Scientist: The target is dephospho-CoA kinase from Paludibacter.

Target sequence: MVIVGITGGIGSGKSVISKLLVAMGYPVYDSDAEAKKIMQYDLSVIKALQLEFGENTYLNNQLNKQHLAGEVFGNPERLRALNAIVHPAVKRDFQAWAKQQSNPVVFLETAILFESGFNSETHKVILVTAPLDIRIERVVRRDQCTQEQVMQRIAQQWTEEAKALKSDFIIVNDGQHSLIKQTEKIISELTQ

Starting minibinder: MKMTLEEGMKEVDKTKSRQELVKVMVRFYDENESLSKKKKFTEAIAKNNPQYADLAEVLLTEFD

Colleague: All structures and binding effects here are computed predictions, not measurements.

Scientist: Would you expect the binder swaps Arg18→Lys and Glu62→Leu to help it engage the target?

Colleague: No, predicted engagement seems unaffected, so the start remains the running best. Lys18 keeps arginine's hydrogen bond to the backbone of target Ala23 and adds contact with target Met24. Leu62 still rests against target Leu179 but cannot make glutamate's hydrogen bond to its backbone. Gain and loss may cancel.

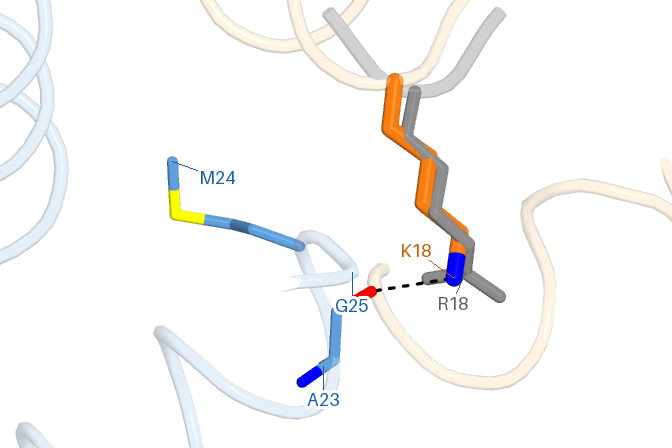
Arg18→Lys near target Ala23 and Met24, with the old side chain gray, the new orange and target residues blue. These views use one predicted model apiece and draw its polar contacts as dashes; the description keeps to bonds found in a majority of the models.

Scientist: Are Tyr29→Phe and Asp54→Gln harmful or helpful to the complex?

Colleague: Very harmful, by prediction. Without the hydroxyl, Phe29 keeps target Ile180 but loses Lys181. Gln54 settles against target Ala23, yet binder Arg18, Val26 and Leu55 all shed contacts. Either swap could be responsible.

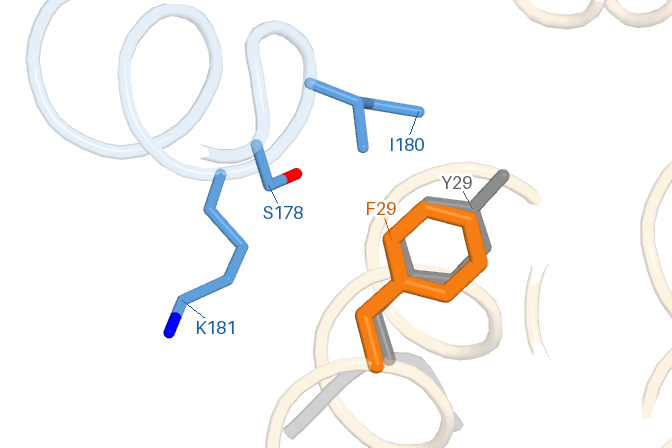
Tyr29→Phe near target Ile180 and Lys181.

Scientist: Is the variant with Val26→Asn and Leu59→Asn a weaker or stronger partner?

Colleague: Far weaker, it appears, with no reliable pose predicted. Val26, in binder helix 2, and Leu59, in helix 4, both normally cover target Ile180. Polar amides probably suit that greasy surface poorly.

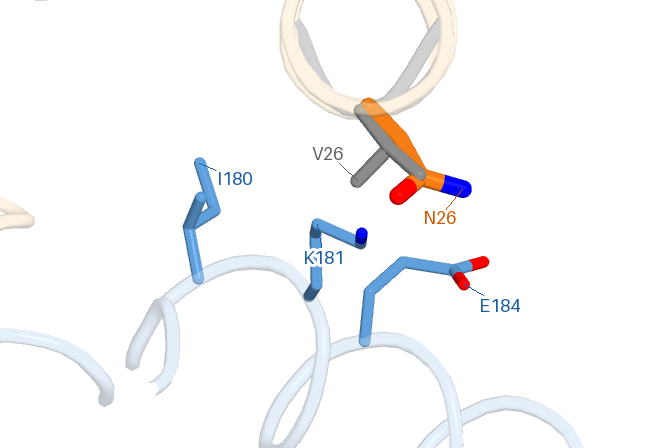
Val26→Asn laid onto the earlier pose, near target Ile180, Lys181 and Glu184.

Scientist: Give me a call on Val22→Tyr, Leu55→Met and Val58→Met: keep, cut or indifferent?

Colleague: Cut; predicted binding worsens sharply and the pose becomes uncertain. The original side chains fit against target Lys19, Leu20, Ala23, Met24, Ile180 and Glu184. Bulkier or longer replacements may crowd that fit.

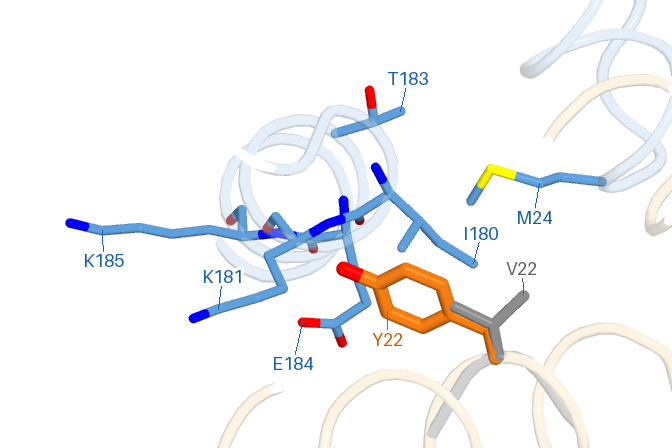
Val22→Tyr laid onto the earlier pose, near target Met24, Ile180 and Glu184.

Scientist: Would you expect Val22→Gln with Leu59→Ile to help?

Colleague: No, modelled binding stays about level, so neither is carried forward. Gln22 retains valine's contacts and hydrogen-bonds to target Thr183 and the Ile180 backbone, while Ile59 still meets target Leu20 and Ile180. Binder Lys23 gains a salt bridge to target Glu184, but binder Met25 and Val26 slip off Ile180, perhaps offsetting the gains.

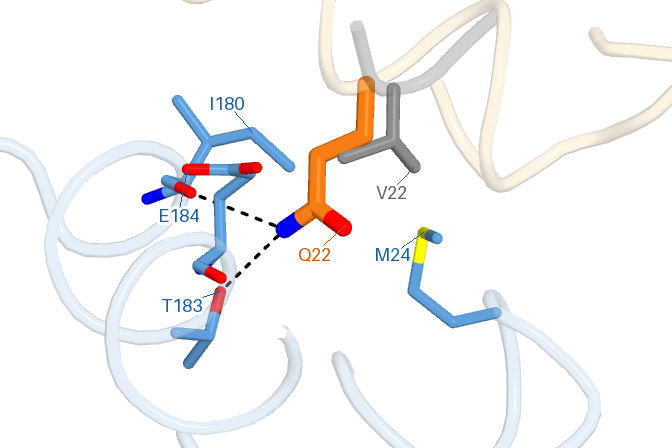
Val22→Gln near target Met24, Ile180, Thr183 and Glu184.

Scientist: Is a trial of Leu55→Ala and Glu62→Lys harmful or helpful?

Colleague: Very harmful in the model, which cannot place the binder with confidence. Alanine is probably too short to replace leucine against target Ala23 and Met24, and lysine reverses the charge of the residue bonded to target Leu179's backbone.

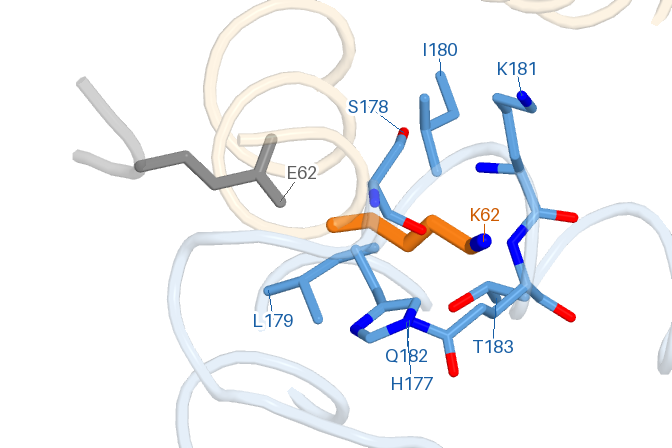
Glu62→Lys laid onto the earlier pose, near target Ser178, Leu179 and Ile180.

Scientist: Do Arg18→Leu and Thr61→Val make a weaker or stronger partner?

Colleague: Much weaker, the prediction suggests. Leu18 reaches target Met24, but its side chain cannot donate a hydrogen bond to target Ala23, and binder Leu55 loses Met24. Thr61 only grazed target Val16, and Val61 makes no lasting contact, so I suspect position 18.

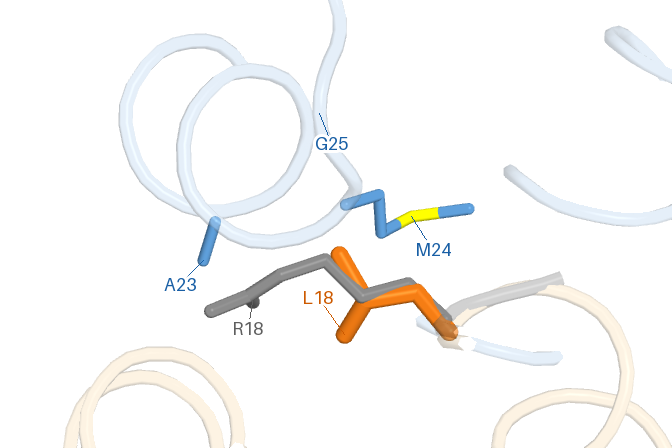
Arg18→Leu near target Ala23 and Met24.

Scientist: What's your call on Arg18→Phe with Asp30→Asn?

Colleague: Cut; computed binding falls steeply, leaving no dependable pose. Phenylalanine cannot supply the hydrogen bond to target Ala23, and neutral asparagine cannot preserve aspartate's salt bridge to target Lys181. Either loss might matter.

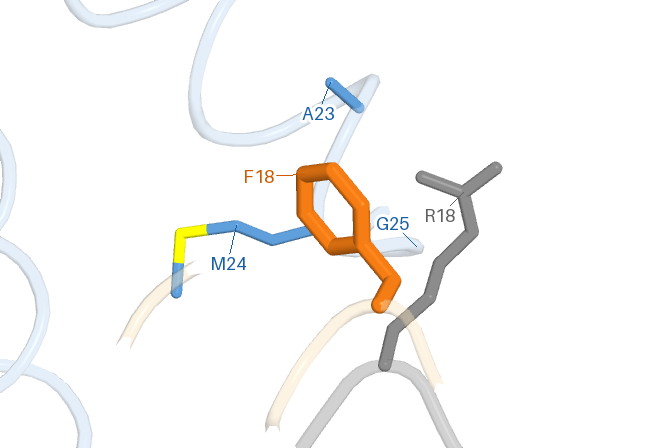
Arg18→Phe near target Ala23 and Met24.

Scientist: Would you expect Leu55→Ile with Glu62→Lys to help engagement?

Colleague: No, they should hinder it badly. Ile55 holds target Ala23 but loses Met24. Lys62 lies against target Val16 and Leu179, without the backbone hydrogen bond, and brings positive charge close to target Arg138. Repulsion could contribute to both poor Lys62 results.

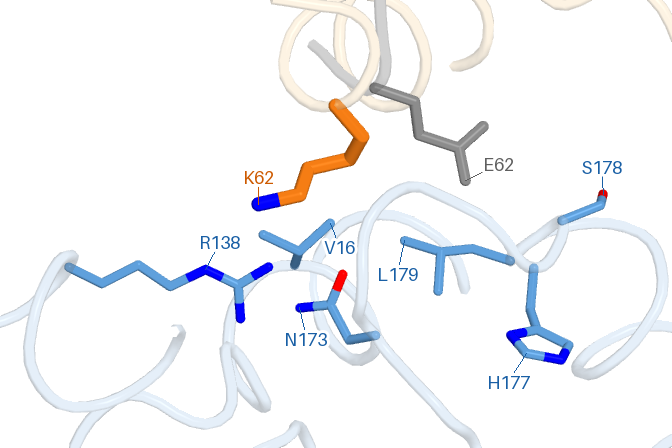
Glu62→Lys near target Val16, Arg138 and Leu179.

Scientist: Are Arg18→Leu, Val26→Ile and Leu55→Asn harmful or helpful together?

Colleague: Very harmful, as predicted, and no convincing pose emerges. The hydrogen bond donor at 18 goes, position 26 grows beside target Ile180, and a polar group replaces leucine against target Met24. Their effects can't be separated.

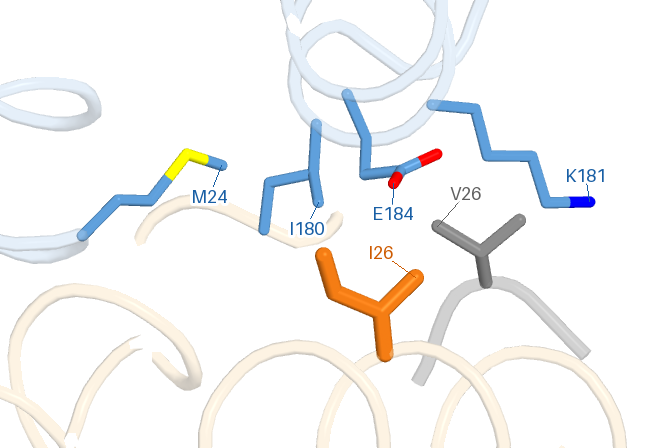
Val26→Ile near target Ile180, Lys181 and Glu184.

Scientist: Is the Arg18→Ile, Val26→Arg variant weaker or stronger?

Colleague: Apparently far weaker, with its modelled placement unresolved. Isoleucine cannot replace arginine's bond to target Ala23. Arg26 puts a long, positive side chain where valine nestled against target Ile180, Lys181 and Glu184, plausibly crowding them.

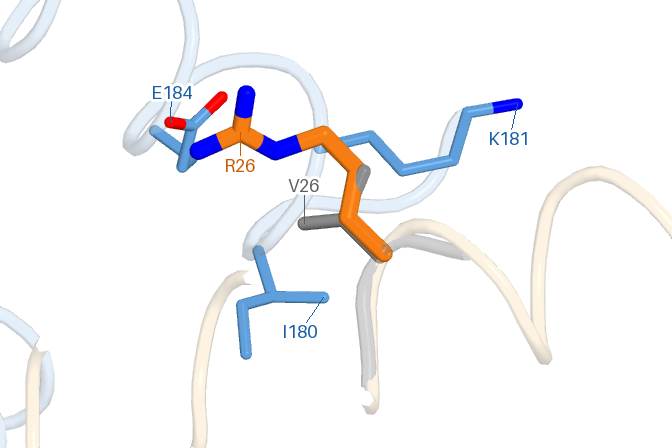
Val26→Arg laid onto the earlier pose, near target Ile180, Lys181 and Glu184.

Scientist: Keep, cut or indifferent on Arg18→Lys with Leu55→Ile?

Colleague: Keep; predicted binding improves, making this the running best. Lys18 preserves the bond to target Ala23 and leans on Met24, while Ile55 contacts both. Binder Asp54 now meets Ala23, though binder Met25 leaves target Ile180. Each swap appeared earlier alongside a change at 62, which may have masked a benefit, but neither is tested alone.

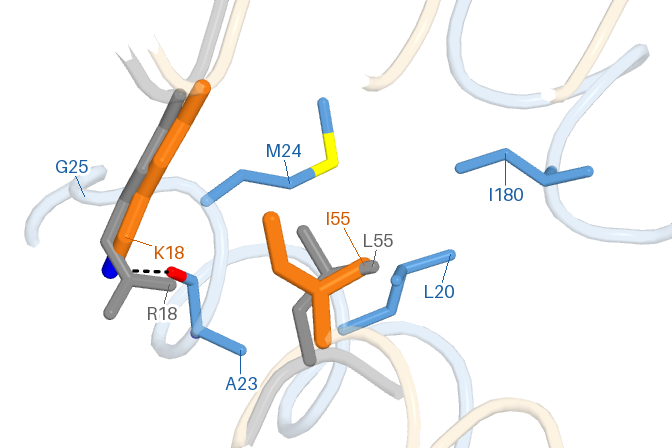
Leu55→Ile and Arg18→Lys near target Leu20, Ala23 and Met24.

Scientist: Would you expect Met1→Ser, Lys38→Gln and Glu57→Asn to help the running best?

Colleague: Yes, they should help, and all three are carried forward. None of these positions, in a loop, helix 3 and helix 4 respectively, steadily touches the target before or after. Binder Tyr29 picks up contacts with target Ser178 and Lys181, but direct contacts by the swapped residues don't explain the gain.

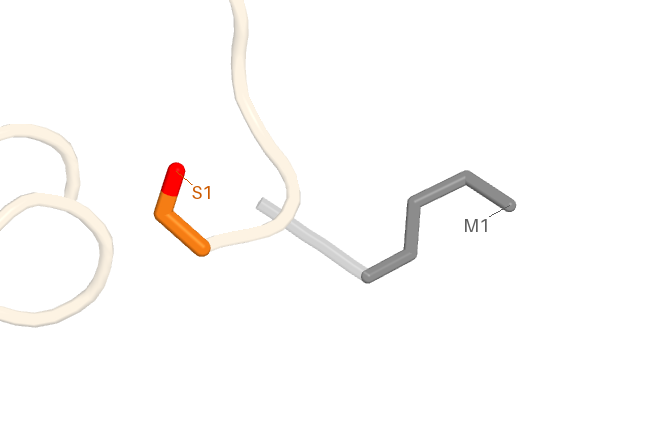
Met1→Ser, with the old binder laid onto the new pose and no target residue close enough to draw.

Scientist: Are Ile55→Asp and Leu59→Asp harmful or helpful?

Colleague: Predicted to be very harmful, with no trustworthy pose. The original pair covers target Leu20, Ala23, Met24 and Ile180. Burying two carboxylates there would probably strip away their water without offering charged partners.

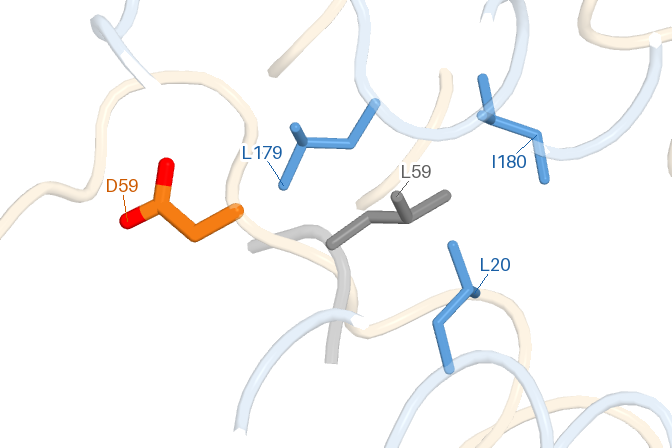
Leu59→Asp laid onto the earlier pose, near target Leu20, Leu179 and Ile180.

Scientist: Do Leu35→Lys and Glu62→Thr give a weaker or stronger partner?

Colleague: Stronger, it appears from the model, so this becomes the running best. Leu35, in helix 3, only skimmed the target loop at Gly175 and Gln176; Lys35 lies against Gln176 and hydrogen-bonds to its backbone. Glu62 by now rests on target Val16 and Leu179 without its hydrogen bond, and Thr62 just brushes them. Binder Tyr29 loses target Ser178. The new bond is a plausible, unproven source of the gain.

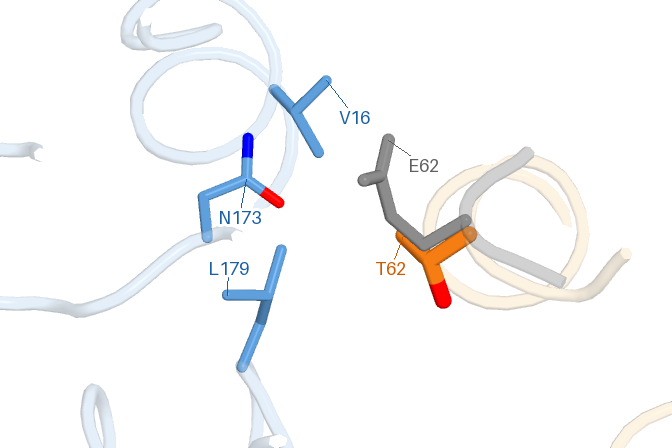
Glu62→Thr near target Val16 and Leu179.

Scientist: Your call on Lys35→Ser, Ile55→Phe and Leu59→Trp?

Colleague: Cut; expected binding drops heavily and the model finds no settled pose. Serine is probably too short to reach target Gln176, and the aromatic rings may overfill the space against target Leu20, Met24 and Ile180.

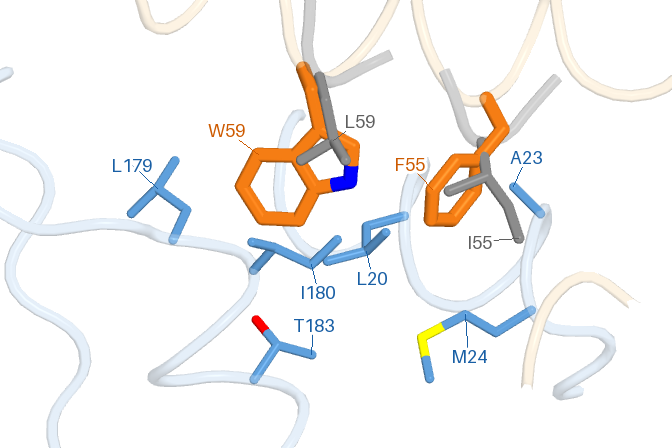
Leu59→Trp and Ile55→Phe near target Leu20, Ala23, Met24 and Ile180.

Scientist: Would you expect Lys35→Glu and Leu59→Lys to help?

Colleague: No, they should greatly hinder engagement, and the predicted pose is unreliable. Glutamate cannot donate lysine's hydrogen bond to target Gln176, while Lys59 puts a charge against hydrophobic target Leu20 and Ile180.

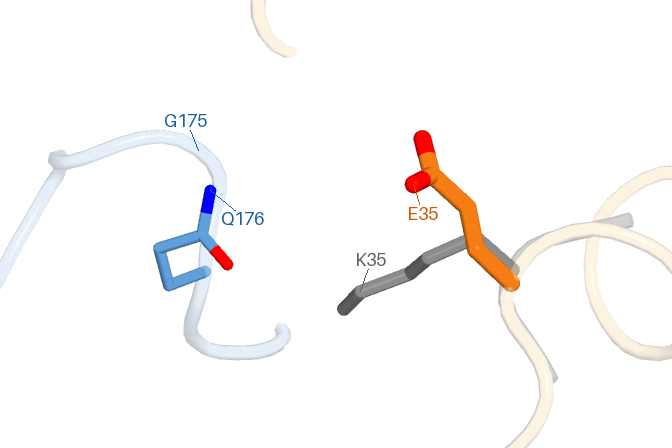
Lys35→Glu near target Gly175 and Gln176.

Scientist: Which design is best overall?

Colleague: The one carrying Met1→Ser, Arg18→Lys, Leu35→Lys, Lys38→Gln, Leu55→Ile, Glu57→Asn and Glu62→Thr. Its predicted binding is far better than the start's, with a confidently modelled interface.

Final sequence: SKMTLEEGMKEVDKTKSKQELVKVMVRFYDENESKSKQKKFTEAIAKNNPQYADIANVLLTTFD

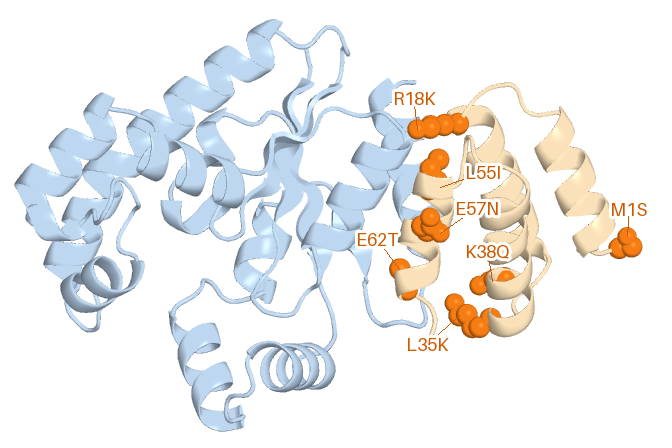
The final complex, target pale blue and binder pale orange, with side chains that differ from the start as orange spheres.

Scientist: What does this target want from a binder?

Colleague: The predictions favor modest-sized hydrophobic side chains over target Leu20, Ala23, Met24 and Ile180, supplied by binder Val22, Val26, Ile55, Val58 and Leu59. Glutamine at 22 with isoleucine at 59 also seems tolerated. Around that core, they favor long hydrogen bond donors, binder Lys18 and Lys35, reaching the backbones of target Ala23 and Gln176, with binder Tyr29 and Asp30 against target Lys181.

Because swaps came in groups, the cautions are inferences. Avoid charges, asparagine or large rings in the core, hydrophobic replacements at 18, and lysine at 62 near target Arg138.